Residue replacements in a minibinder against a Lachnospiraceae transposase domain

The target is a transposase IS4-like domain-containing protein from Lachnospiraceae.

Target sequence: MNIQQIKQDSETKAFRRLAARIKKDFPRLPILLLCDSLYAGEPVFDICKKNYWDYIIRYKTGSIKSIMEEYEAIPKKGCGKTPKTEFLSGIGYKKHEVNVLKFEENQMRKKKIVTVKFQWLTNIV

Starting minibinder: MRYIPVVIPIDEDEIIVLVLDNGKIVFKQLPVSFSEIKSEPIPIKLGENIRATIRKYEDNVFLLDVEVD

All structures and binding effects here come from computation, not from measurement.

1. E12→P/F27→K/Q29→K. Binder F27, on strand 3, rests on target L101 and W120, while E12 and Q29 have no steady partner. The way I see it, this mutant is a large predicted loss for binding. No reliable complex emerges. A charge facing that hydrophobic patch is a plausible cause, though the replacements are not separated. The starting design remains the parent.

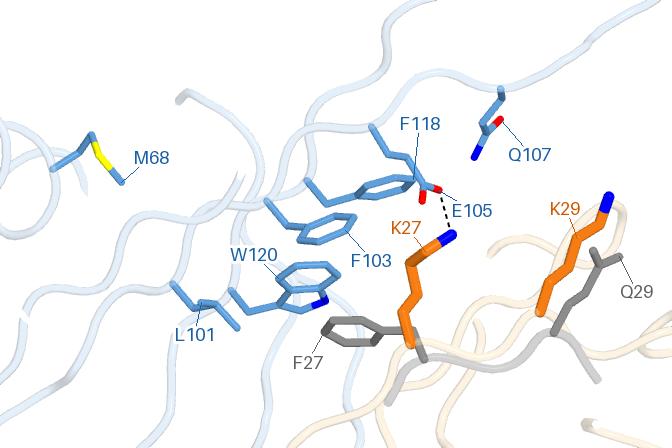
F27→K and Q29→K near target L101, F103, E105 and W120, with old side chains gray, new ones orange and target residues blue. These views use one predicted model apiece and draw its polar contacts as dashes; the text counts only contacts that most of the models share.

2. L18→P/L20→I/I44→V. None of these binder residues, two on strand 2 and one on strand 4, touches the target steadily. My comment on this set: it seems to help predicted binding greatly. The binder shifts, bringing P18 against target L34 and I56, and I20 against target L32 and I124; V44 stays uninvolved. Recruiting strand 2 to this nonpolar surface probably explains the gain. This becomes the parent.

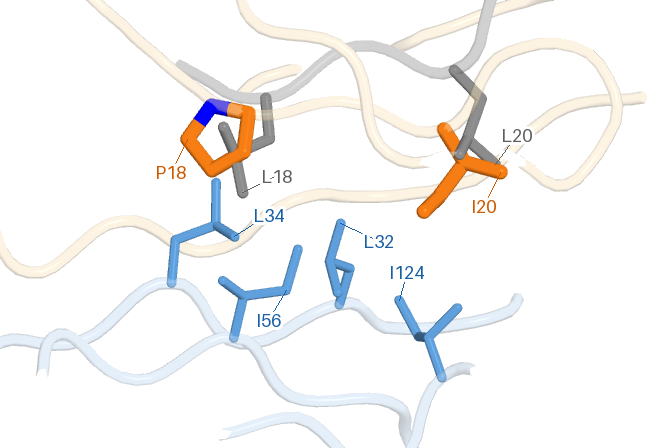
L18→P and L20→I beside target L32, L34, I56 and I124.

3. Y3→R/Y57→H/V61→S. Binder Y3 lies against target P30 and L32. Y57 covers target helix residues L18 and I22 and hydrogen-bonds to D25, and V61 also meets target L18. The mutant should, by prediction, bind far less avidly than the parent. The model cannot place it confidently, perhaps because three hydrophobic contacts turn more polar at once.

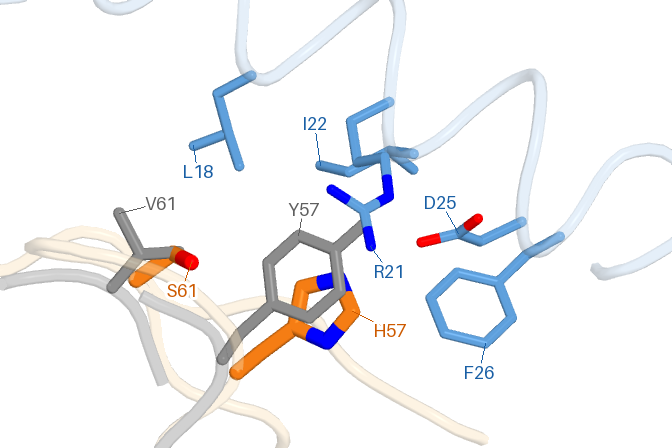
Y57→H and V61→S beside target L18, R21, I22 and D25.

4. I4→R/I8→P/I10→D. On binder strand 1, I4 touches target F26, L29 and I31 and makes backbone hydrogen bonds with P30 and L32. I8 bonds likewise with target L34 and D36 and touches C35 and Y39. I10, in the next loop, meets target D36 and R58. Under these replacements, the modelled interface becomes much weaker. No dependable pose remains. Arginine in a greasy site and proline, which lacks a backbone NH, could each disrupt the strand pairing.

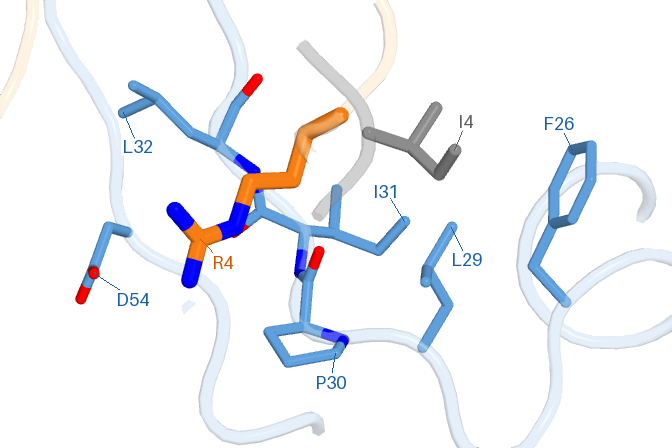
I4→R among target F26, L29, P30, I31 and L32.

5. P18→K/F27→K. Binder P18 sits on target L34 and I56, and F27 now on target F103 and W120. Given both lysines, the mutant is expected to fall far short of the parent. Its position on the target is uncertain. As in mutant 1, burying charge against nonpolar side chains is the likely cost.

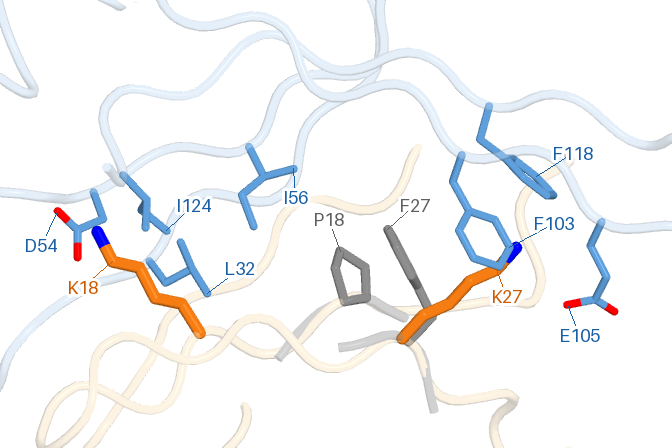
P18→K and F27→K, laid onto the parent's pose, near target L32, I56, F103 and F118.

6. I8→V/I10→D/K45→E. Binder I8 pairs with the target strand and touches C35 and Y39, I10 meets target D36 and R58, and K45 has no lasting contact. With these replacements, the binder is predicted to bind about as before. V8 keeps its contacts, and E45 adds none. D10 forms salt bridges with target R58 and K60, but its proximity to the like-charged D36 may offset them. The parent stays.

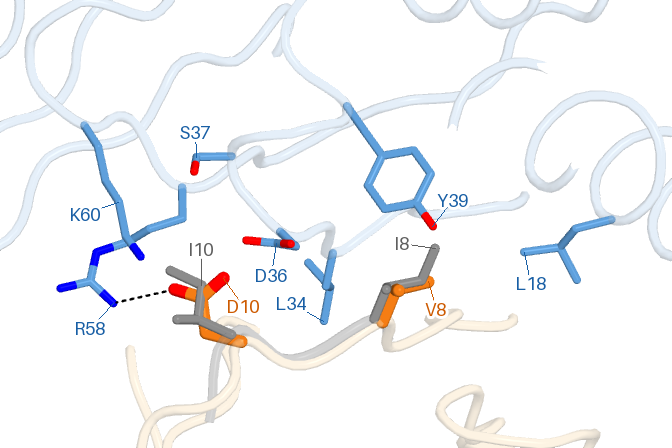
I8→V and I10→D near target L34, D36, Y39, R58 and K60.

7. R2→Q/E58→D. Binder R2 leans on target L29, and E58 forms a salt bridge with target R21. As I read the prediction, this pair is a loss for binding. D58 keeps the bridge, but Q2 has no steady contact and binder I10 leaves target R58. The lost packing may be responsible, though the shorter acid cannot be excluded.

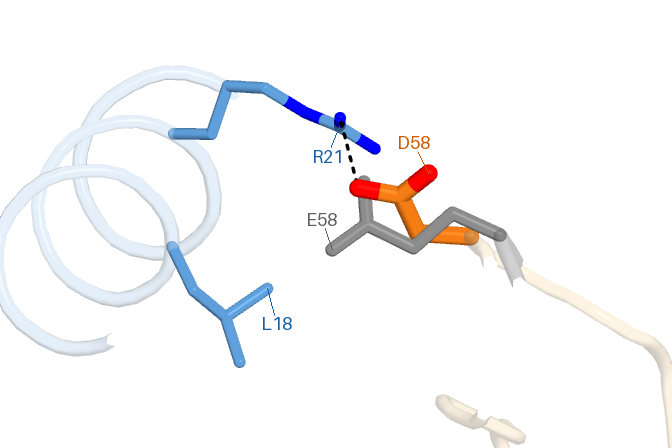
E58→D beside target L18 and R21.

8. Y3→F/I4→L/E58→Y. Binder Y3 touches target P30 and L32, I4 bonds to their backbone, and E58 pairs with target R21. My note here: the combination seems to hurt computed binding badly. F3 keeps only P30, L4 loses both backbone bonds and its contact with target L29, and Y58 merely rests against R21. Binder I8 also loses its bond to target D36. Strand 1 apparently frays at both ends, perhaps partly because leucine favors strands less than isoleucine does.

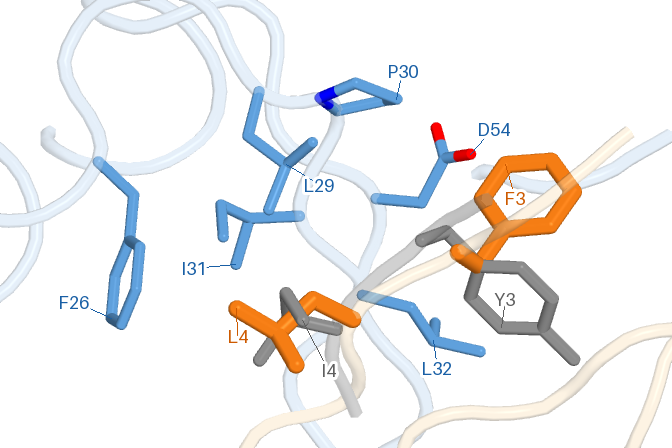
Y3→F and I4→L beside target F26, L29, P30, I31 and L32.

9. I10→E/F27→I. Binder I10 contacts target D36 and R58, and F27 covers target F103 and W120. This mutant is expected to bind more avidly than the parent. E10, although near D36, hydrogen-bonds to target S37 and forms a salt bridge with K60. I27 keeps both aromatic partners, and binder I16 gains target F118. Glutamate's extra length may allow the S37 bonds that aspartate lacked, but I27 could share the credit. Both are carried forward.

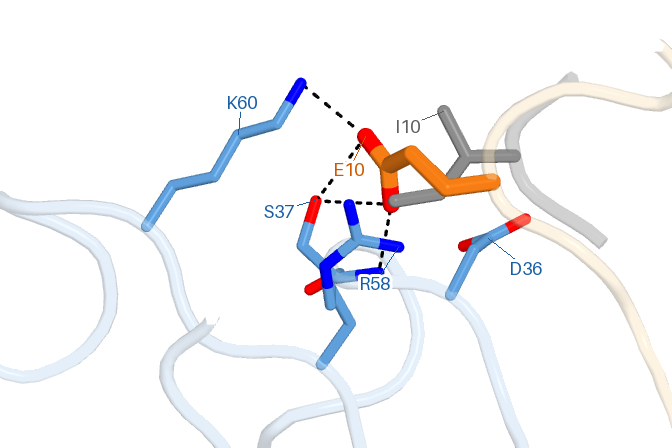
I10→E among target D36, S37, R58 and K60.

10. I4→R/E10→V. Binder I4 fills the site at target F26, L29 and I31, while E10 engages target S37 and K60. Under this pair, the interface is predicted to weaken sharply. R4 loses I31 and the backbone bond to target L32, and V10 touches only target R58. A hydrophobic anchor and a polar one seem to fail together.

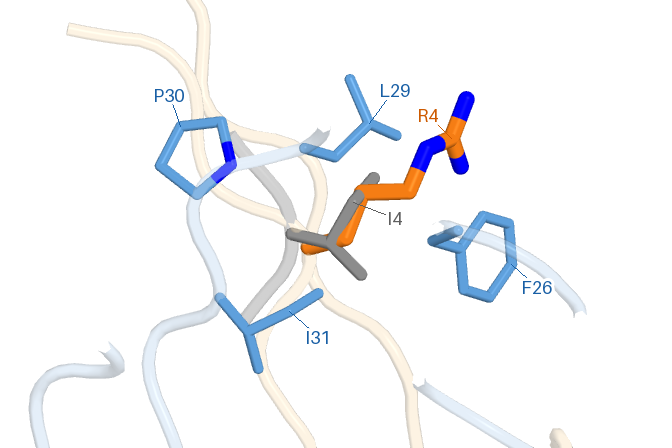
I4→R beside target F26, L29, P30 and I31.

11. P5→S/I8→L. Binder P5 touches target L32 and L34. I8 touches target L18, C35 and Y39 and bonds to the backbone of L34 and D36. Given these replacements, the mutant is expected to roughly equal the parent. S5 keeps only L32, while L8 reproduces every contact. Position 8 evidently accepts several aliphatic shapes that preserve its backbone bonds. Neither replacement is kept.

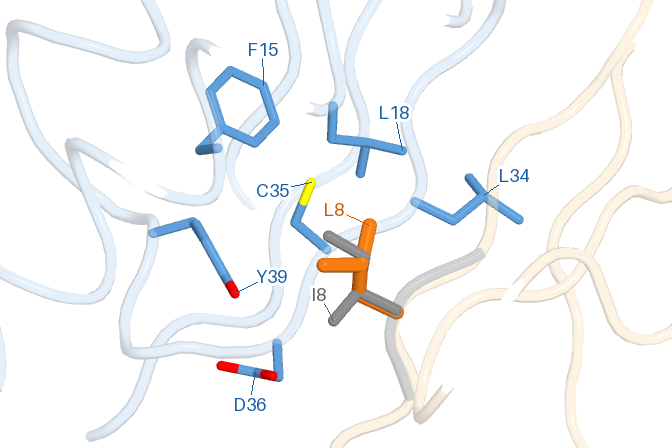
I8→L near target L18, L34, C35, D36 and Y39.

12. V7→F/I27→V. Binder V7 lies on target L34, and I27 on target F103 and W120. If the binder takes both, predicted binding will likely be no different. F7 and V27 keep the same partners, suggesting that nonpolar character matters more than size here. The parent is unchanged.

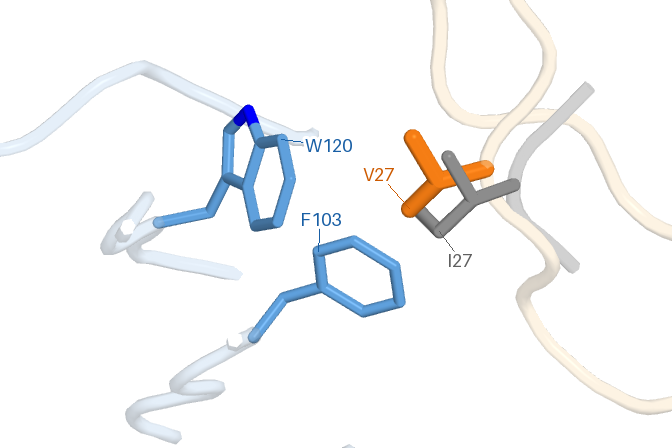
I27→V against target F103 and W120.

13. P5→A/Q29→K. Binder P5 contacts target L32 and L34, and Q29, on strand 3, only grazes target E105. To my eye, the pair is a predicted gain for binding. A5 holds both leucines, K29 forms a salt bridge with E105, and binder I16 reaches target W120. The new charge pair is a plausible source, since removing proline brought no net gain in mutant 11, but it is not isolated. This is the new parent.

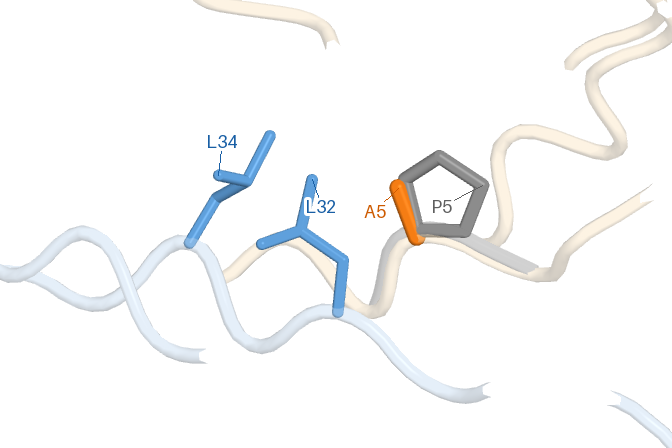
P5→A beside target L32 and L34.

14. I8→P/I27→L. Binder I8 bonds to the backbone of target L34 and D36 and touches C35 and Y39; I27 meets target F103 and W120. My comment on this pair: it seems to hurt modelled binding. P8 loses both bonds and touches only L34, while L27 trades F103 for target F118. Because valine and leucine preserved the pairing at position 8, proline's backbone is the likelier problem.

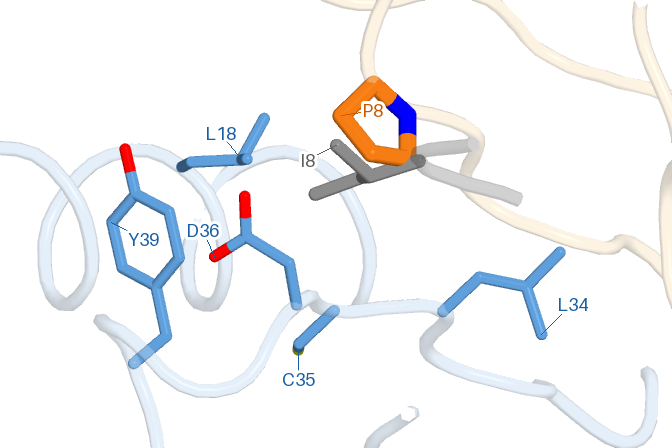
I8→P near target L34, C35, D36 and Y39.

15. A5→W/E10→H. Binder A5 sits on target L32 and L34, and E10 links target S37 and K60. The mutant should bind less avidly than the parent in the model. W5 touches only L32, and H10 only target D36. Binder Y3 and I20 both lose L32. Tryptophan may crowd this spot, while histidine forfeits the acid's polar bonds.

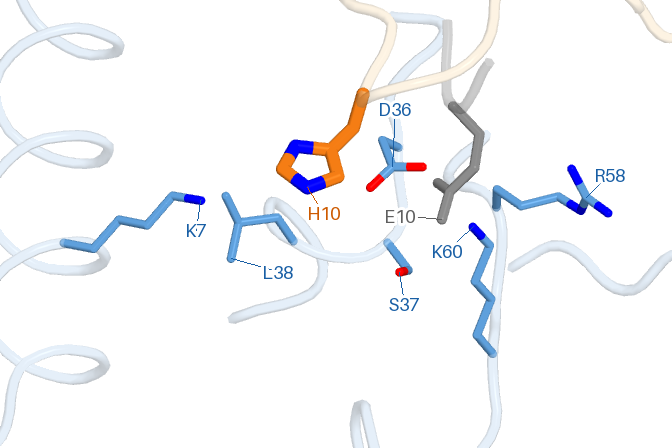
E10→H near target D36, S37, R58 and K60.

16. R2→V/Y3→K. Binder R2 contacts target L29, and Y3 spans target P30 and L32. Under these replacements, the computed interface becomes far weaker. V2 just brushes P30, and K3 gives up L32. Binder I16 and I20 also lose target W120 and L32, respectively. The start of strand 1 may help seat the whole sheet.

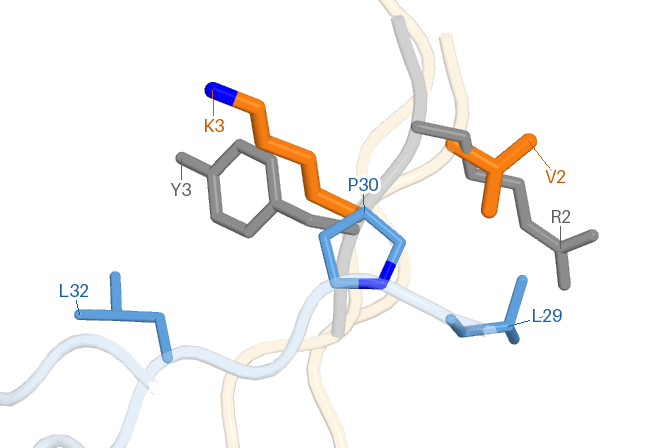
R2→V and Y3→K beside target L29, P30 and L32.

The best design is mutant 13, which carries P5→A/I10→E/L18→P/L20→I/F27→I/Q29→K/I44→V. It has a confidently modelled interface and is predicted to bind far better than the starting design.

Final sequence: MRYIAVVIPEDEDEIIVPVIDNGKIVIKKLPVSFSEIKSEPIPVKLGENIRATIRKYEDNVFLLDVEVD

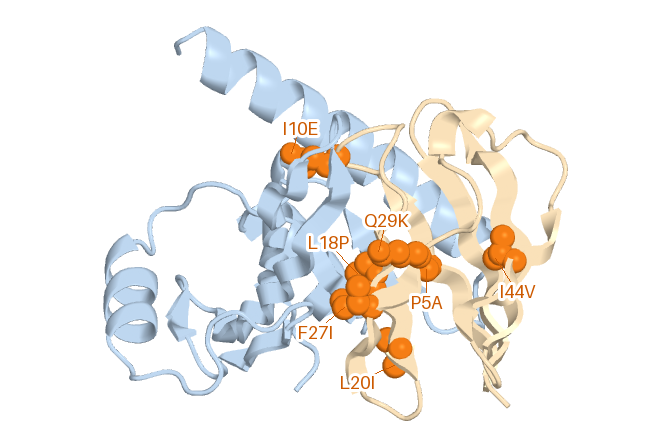
The final complex, with the target pale blue, the binder pale orange and side chains that differ from the start as orange spheres.

The predictions favor a binder strand that pairs with target P30 to D36 through the backbones of positions 4, 6 and 8. They favor isoleucine at 4, a small residue at 5 and an aliphatic one at 8. R2 and Y3 look worth keeping, since every mutant replacing either fares worse, although always alongside other changes.

Nonpolar residues at binder positions 16, 18, 20, 25 and 27 cover the target sheet around L32, L34, I56, F103, W120 and I124. Y57, V61 and L63 cover target L18, I22 and F26. At the edges, the models favor glutamate at 10 for target S37 and K60, lysine at 29 for E105, and glutamate at 58 for R21.

The predictions argue against charges at binder positions 3, 4, 18 and 27, proline at 8, and probably bulk at 5. These cautions are inferences, as each comes from mutants with several replacements.